# Mutating a minibinder against a GIY-YIG protein

Our target was a GIY-YIG domain-containing protein from Bacilli.

Target sequence: MENKIHYLYVVECKDHSLYTGYTTNLERRIKQHNSGKGAKYTRARRPVILRYYEEYPNASSALKAEYAFKQKTRAQKIQYIQQYYPMRSFLETKGNF

Starting binder: GPSIVVKAYQNIVKKILKKAIKDDDKKSYEKYAKEADKEADELEKKYKDDEEFKKNGKEYSQHDIDDLLEILENGDKDDIEAYLEVLQ

In silico complex, binder last:
Amino acid sequence: MENKIHYLYVVECKDHSLYTGYTTNLERRIKQHNSGKGAKYTRARRPVILRYYEEYPNASSALKAEYAFKQKTRAQKIQYIQQYYPMRSFLETKGNF
Amino acid sequence: GPSIVVKAYQNIVKKILKKAIKDDDKKSYEKYAKEADKEADELEKKYKDDEEFKKNGKEYSQHDIDDLLEILENGDKDDIEAYLEVLQ
């Protein structure tokens, strides 16, 4: 009964491109990408940095959201993310996290 | 909307998900993951010179295979069934 959290997530790759994915474990998935055990796309563009995620109660809702998010252009994705994090710019290359 | 290339990758994913639901055997899932990778590689070769594929399709199509592999390795049967429903 305890709900497993399902994630839509977005990473920024070394070339600043955005990759959208699905997982139930953000830390493990980011580690997989950066160790070369992730997608072909991210393998070639390591390291990747987690920039955004959304939590969902089940795989169906997370995957539907992921599919919809993947249809957005890069500009639309950035605008969408910034609406939820207005004081943070993931295009910023300076400072500590 | 989905291009012919995107639909081809989704068909690979649907086929594999259906096999995984039927077998309910973790050892078979590893076989299906390898099968999906092989079929995806063949599609990549087939469409390597397609202009739409070169622009956007390669990146987008690889996401579907990546999600499949994540769910086969780390998901339960409910997750597999949910993914199949989303693609239909």

All the structures and binding outcomes here came from computation, and none was measured.

## 1. D79I/A82F

We began with D79I/A82F, which ranked far worse than the start and was dropped. In binder helix 4, Ile79 traded aspartate's salt bridge with target Lys4 for contact with target Tyr22, and binder Asp76 lost its bridge to that lysine too. Phe82 met the same target residues as alanine had, Ala59 and Ser60, so its bulk found no new partner. Either mutation could have been responsible.

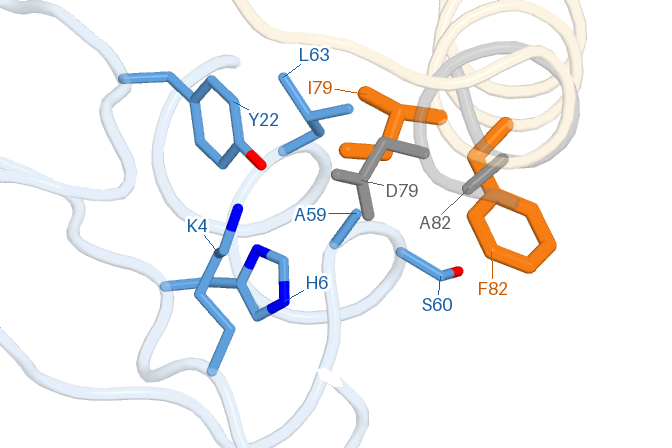
D79I/A82F, with old side chains in gray, new ones in orange, and target residues including Lys4, Tyr22 and Ser60 in blue. Dashes in these pictures mark polar contacts in a single prediction; the text goes by what most predictions agree on, which may be fewer bonds.

## 2. Y60V

Y60V scored level with the start and was not kept. Tyr60, in binder helix 3, had rested against target Lys70, whereas valine made no lasting contact. The ring apparently contributed little.

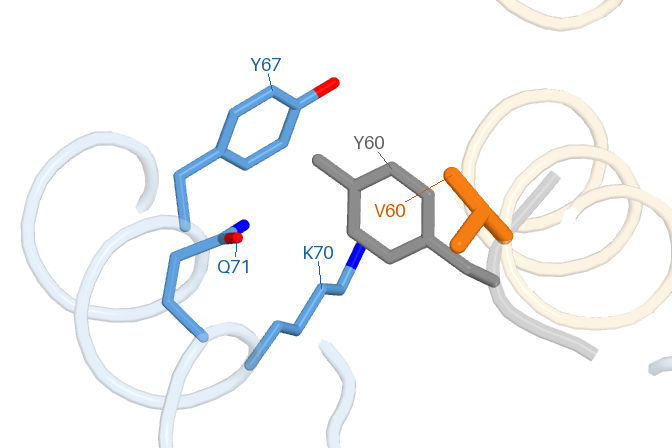
Y60V beside target Tyr67, Lys70 and Gln71.

## 3. H63Q/D67I

H63Q/D67I brought a predicted gain and became the best design so far. In helix 3, binder Asp67 had sat near target Glu66, negative beside negative. Isoleucine instead lay against that glutamate and target Tyr22. Binder Gln63 kept histidine's contacts with target Tyr19 and Lys70 and added Thr20. Replacing repulsion with nonpolar contact was a plausible cause, though neither mutation was tested alone.

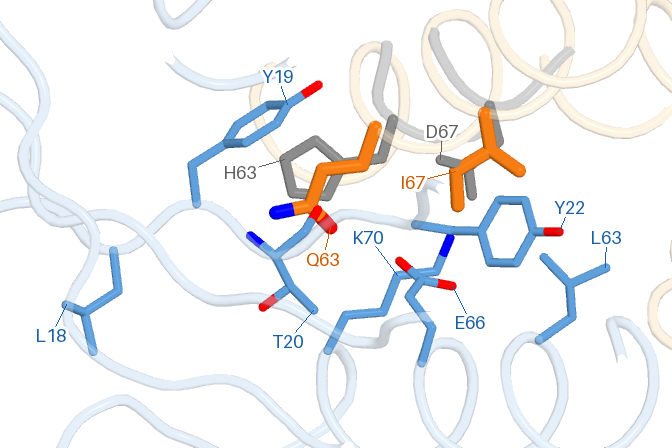
H63Q/D67I among target Tyr19, Thr20, Tyr22, Glu66 and Lys70.

## 4. E70D

The next candidate, E70D, scored below the best design so far and was set aside. Binder Glu70, in helix 3, had touched target Tyr22 and hydrogen-bonded to Thr23. Aspartate kept only the salt bridge with target Arg28, which binder Asn74 now also touched. Since the charge was unchanged, the shorter reach probably explained the loss.

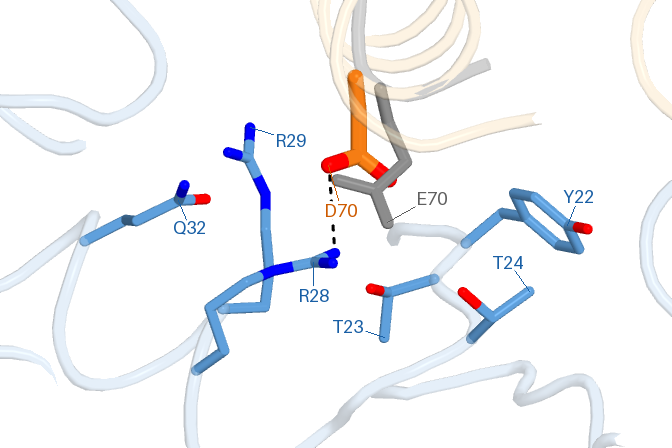
E70D near target Tyr22, Thr23 and Arg28.

## 5. Y60E

Y60E ranked better and was carried forward. Binder Glu60 stayed against target Lys70 and turned a simple contact with target Gln71 into a hydrogen bond. Binder Gln63 also gained a hydrogen bond to the backbone of target Thr20, although some packing elsewhere disappeared. A flexible polar side chain seemed to suit this polar patch better than tyrosine or valine.

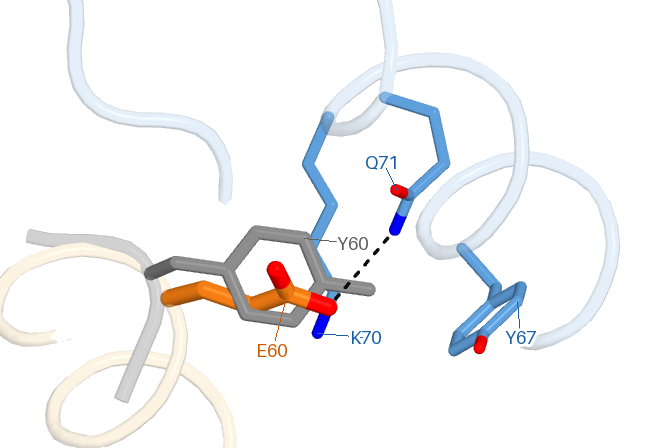
Y60E with target Tyr67, Lys70 and Gln71.

## 6. N74W/D79L

With N74W/D79L came a large predicted loss, and both mutations were discarded. Binder Asn74, in helix 3, had only grazed target Lys4 and Arg28, while tryptophan met Thr23. Binder Leu79 gave up the Lys4 salt bridge and touched target Tyr22 and Leu63. The whole binder shifted, separating its Glu44 from target Lys40 and its Glu60 from target Lys70 and Gln71. That displacement may have outweighed the new contacts.

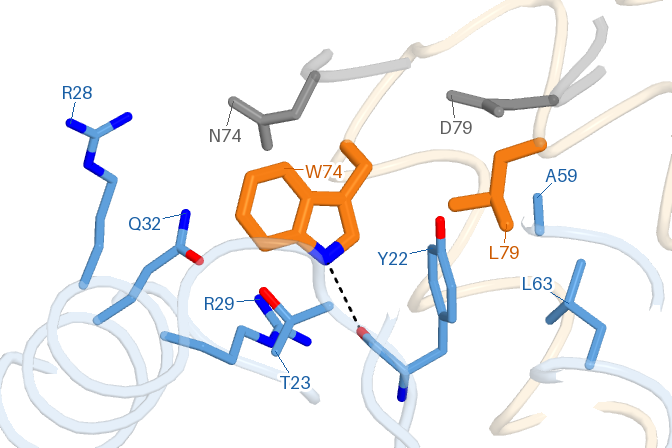
N74W/D79L amid target Tyr22, Thr23, Arg28 and Leu63.

## 7. Q62W/I67D

Q62W/I67D made a poorer predicted binder and went no further. In helix 3, Trp62 touched target Lys40 where glutamine had touched Tyr41. Binder Asp67 hydrogen-bonded to the backbone of target Tyr22 and paired with Lys70, but again faced target Glu66. Those polar bonds perhaps failed to repay the repulsion and lost packing, though the tryptophan could also have hurt.

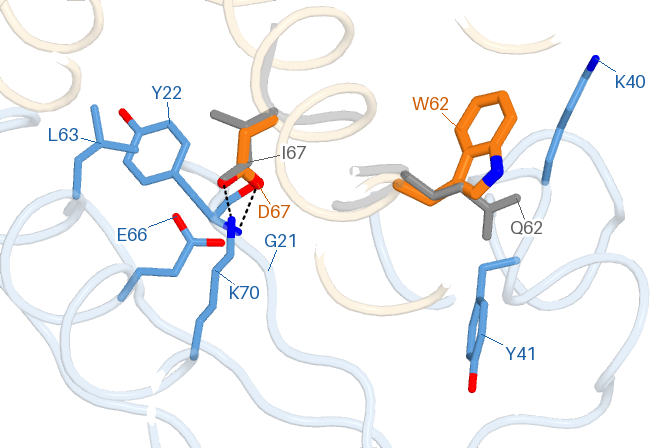
Q62W/I67D alongside target Tyr22, Lys40, Tyr41 and Glu66.

## 8. G75E/A82N

G75E/A82N scored far below the best design so far and was rejected. Gly75, in a binder loop, had brushed target Lys4, and glutamate found no stable partner. Binder Asn82 kept target Ser60 but lost Ala59, while binder Ile71 left target Leu63. Position 82 may have lacked room, or the loop may have needed glycine's flexibility.

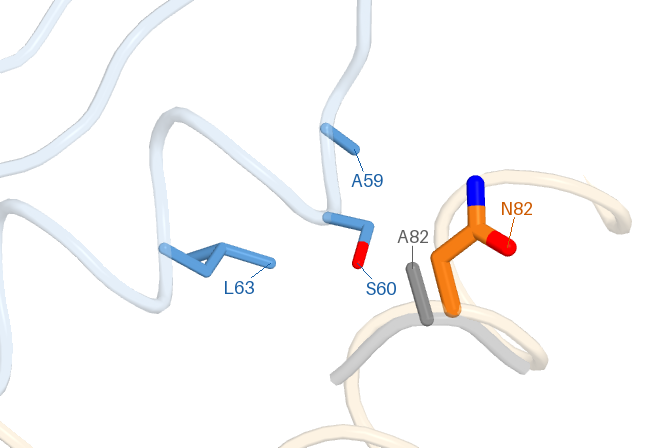
A82N next to target Ala59, Ser60 and Leu63.

## 9. Q10V/A82L

Q10V/A82L ranked far worse and was also dropped. Gln10, in binder helix 1, had hardly reached target Tyr67, and valine held no contact. Binder Leu82 kept target Ser60 without Ala59, and binder Gln63 lost its backbone hydrogen bond. Aromatic, polar and aliphatic replacements for Ala82 had now all accompanied large losses. That pointed to size, although each came with another mutation.

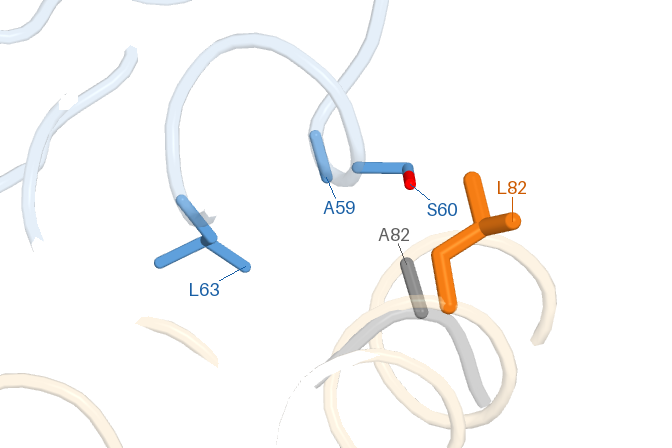
A82L facing target Ala59, Ser60 and Leu63.

## 10. E59H/N74S

E59H/N74S gave a predicted loss and was not adopted. Binder Glu59, in helix 3, had leaned on target Tyr41. Histidine kept that contact, added target Tyr19 and hydrogen-bonded to the backbone of Leu18. Binder Ser74 lost only asparagine's faint contacts. These changes did not readily explain the outcome.

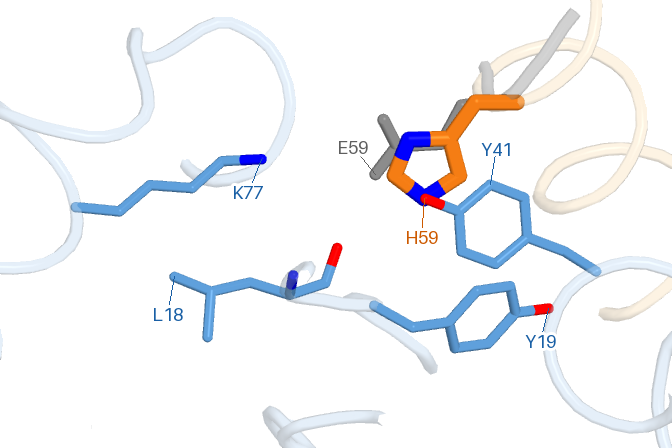
E59H near target Leu18, Tyr19 and Tyr41.

## 11. E59F

On its own, E59F scored below the best design so far, so glutamate stayed. Binder Phe59 reached both target Tyr19 and Tyr41, but neighbouring binder Glu60 came away from target Lys70. The rigid ring may have fitted at its neighbour's expense.

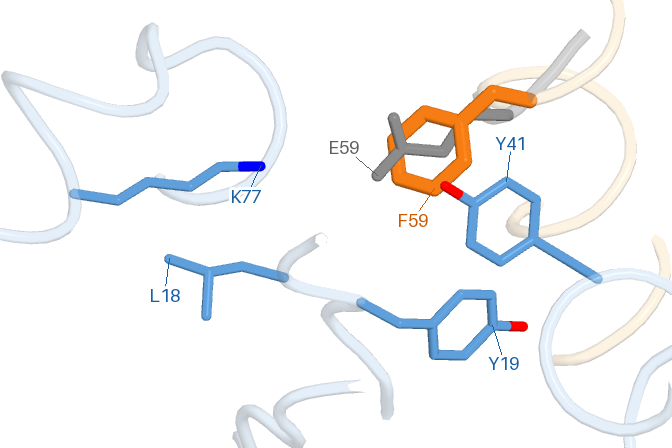
E59F beside target Leu18, Tyr19 and Tyr41.

## 12. E59V/D66L

The E59V/D66L candidate was a far poorer predicted binder and was discarded. Binder Val59 still touched target Tyr41. Asp66, in helix 3, had formed a hydrogen bond with target Tyr19 and a salt bridge with Arg29, and leucine lay against both without being able to make either bond. Binder Glu60 and Asp76 lost their partners too. Removing Asp66 was the likelier cause, though it was not isolated.

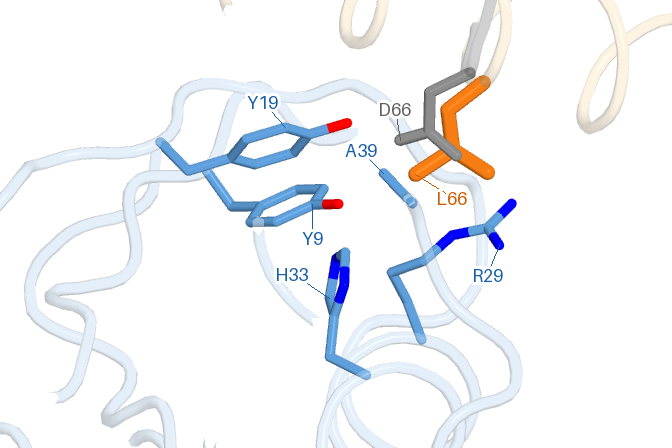
D66L among target Tyr19, Arg29 and Ala39.

## 13. E59M/N74Y

E59M/N74Y scored above the best design so far and took its place. Binder Met59 reached target Tyr19 and Tyr41, as phenylalanine had, but binder Glu60 kept its contacts, perhaps because methionine could flex. Binder Tyr74 lay along target Arg28 and hydrogen-bonded to Gln32, where asparagine had scarcely engaged. Binder Gln62 also gained a hydrogen bond to the backbone of target Tyr41, and binder Ile67 reached target Leu63. The credit could have belonged to either mutation or both.

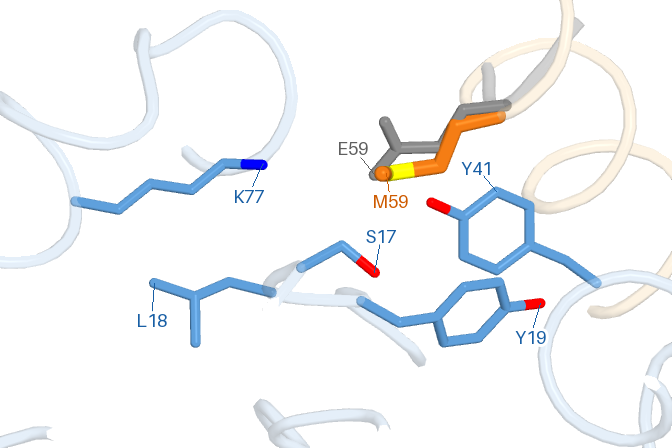
E59M with target Leu18, Tyr19 and Tyr41.

## 14. M59A/I67D

M59A/I67D ranked worse and was left behind. Binder Ala59 no longer reached target Tyr19. Binder Asp67 exchanged isoleucine's packing against target Tyr22, Leu63 and Glu66 for a backbone hydrogen bond and the familiar repulsion. This again suggested a nonpolar preference at 67, though shortening residue 59 may have contributed.

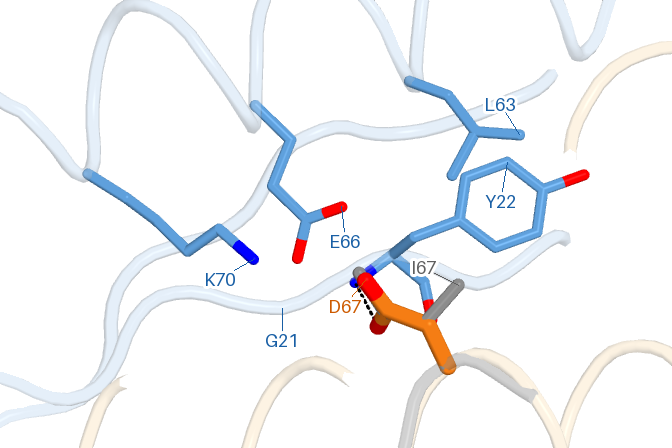
I67D amid target Tyr22, Leu63 and Glu66.

## 15. E44Y/E60Q

E44Y/E60Q left the ranking essentially unchanged and was not retained. In binder helix 2, Tyr44 lost the salt bridge with target Lys40. Binder Gln60 stayed against target Lys70 without the hydrogen bond to Gln71. Unless opposing effects cancelled, neither those bonds nor the charge at 60 was essential.

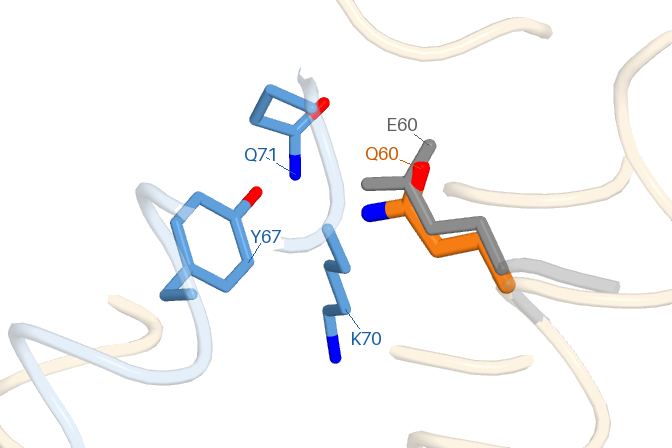
E60Q alongside target Tyr67, Lys70 and Gln71.

## 16. Q63S/D79T

Q63S/D79T scored about even with the best design so far, which stayed in place. Binder Ser63 preserved the bond to the backbone of target Thr20 and added hydrogen bonds to Glu66 and Lys70. Binder Thr79 touched target Tyr22 and Ala59, while the salt bridges to target Lys4 vanished. Either those bridges were dispensable or serine made up for them.

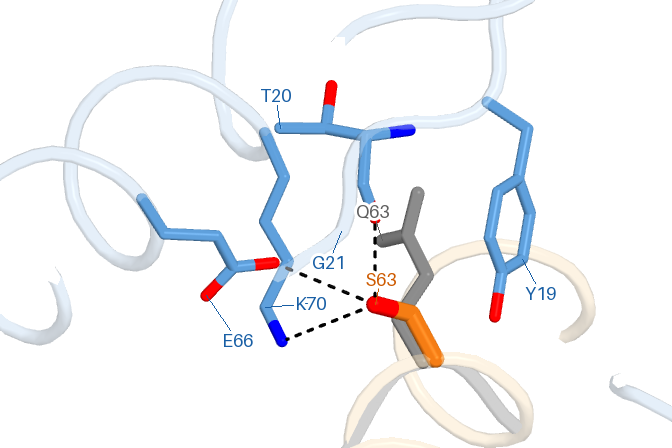
Q63S near target Tyr19, Thr20, Glu66 and Lys70.

## The resulting design

The overall best was candidate 13, which carried E59M/Y60E/H63Q/D67I/N74Y, all in helix 3. It ranked far better than the start, and its interface was predicted with confidence.

Final binder: GPSIVVKAYQNIVKKILKKAIKDDDKKSYEKYAKEADKEADELEKKYKDDEEFKKNGKMESQQDIDILLEILEYGDKDDIEAYLEVLQ

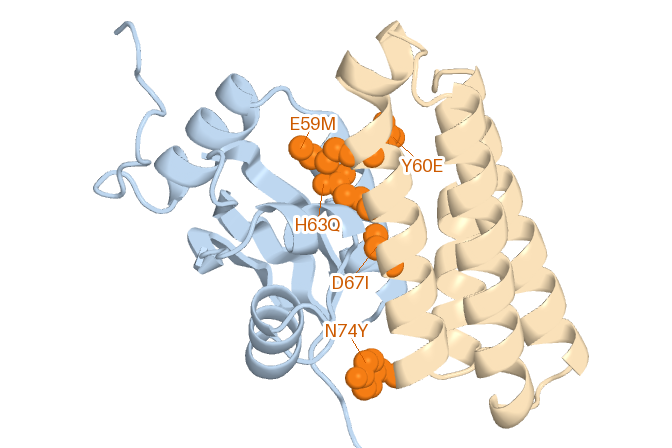
The whole final complex, with the target pale blue, the binder pale orange and side chains that differ from the start as orange spheres.

## What the predictions favored

So what did this target want? Binder helix 3 carried most of the interface. There the predictions favored nonpolar Ile67, beside the unchanged Ile71, against target Tyr22 and Leu63. They favored acids facing the target's arginines, with binder Asp66 at Arg29 and binder Glu70, long enough to reach target Thr23 too, at Arg28. Polar side chains suited binder positions 60 and 63. Flexible Met59 against the target's tyrosines and hydrogen-bonding Tyr74 were favored as a pair.

In binder helix 4, the favored designs kept a small Ala82 against target Ala59 and Ser60, with the untested Tyr83 and Val86 covering target Leu63. Flanking binder acids paired with target Lys4 and Lys40, though some seemed replaceable.

The clearest things to avoid in the binder were a shorter acid at 70 and phenylalanine at 59, each tested alone. Paired mutations also argued against aspartate at 67, leucine at 66, isoleucine or leucine at 79, and anything larger than alanine at 82.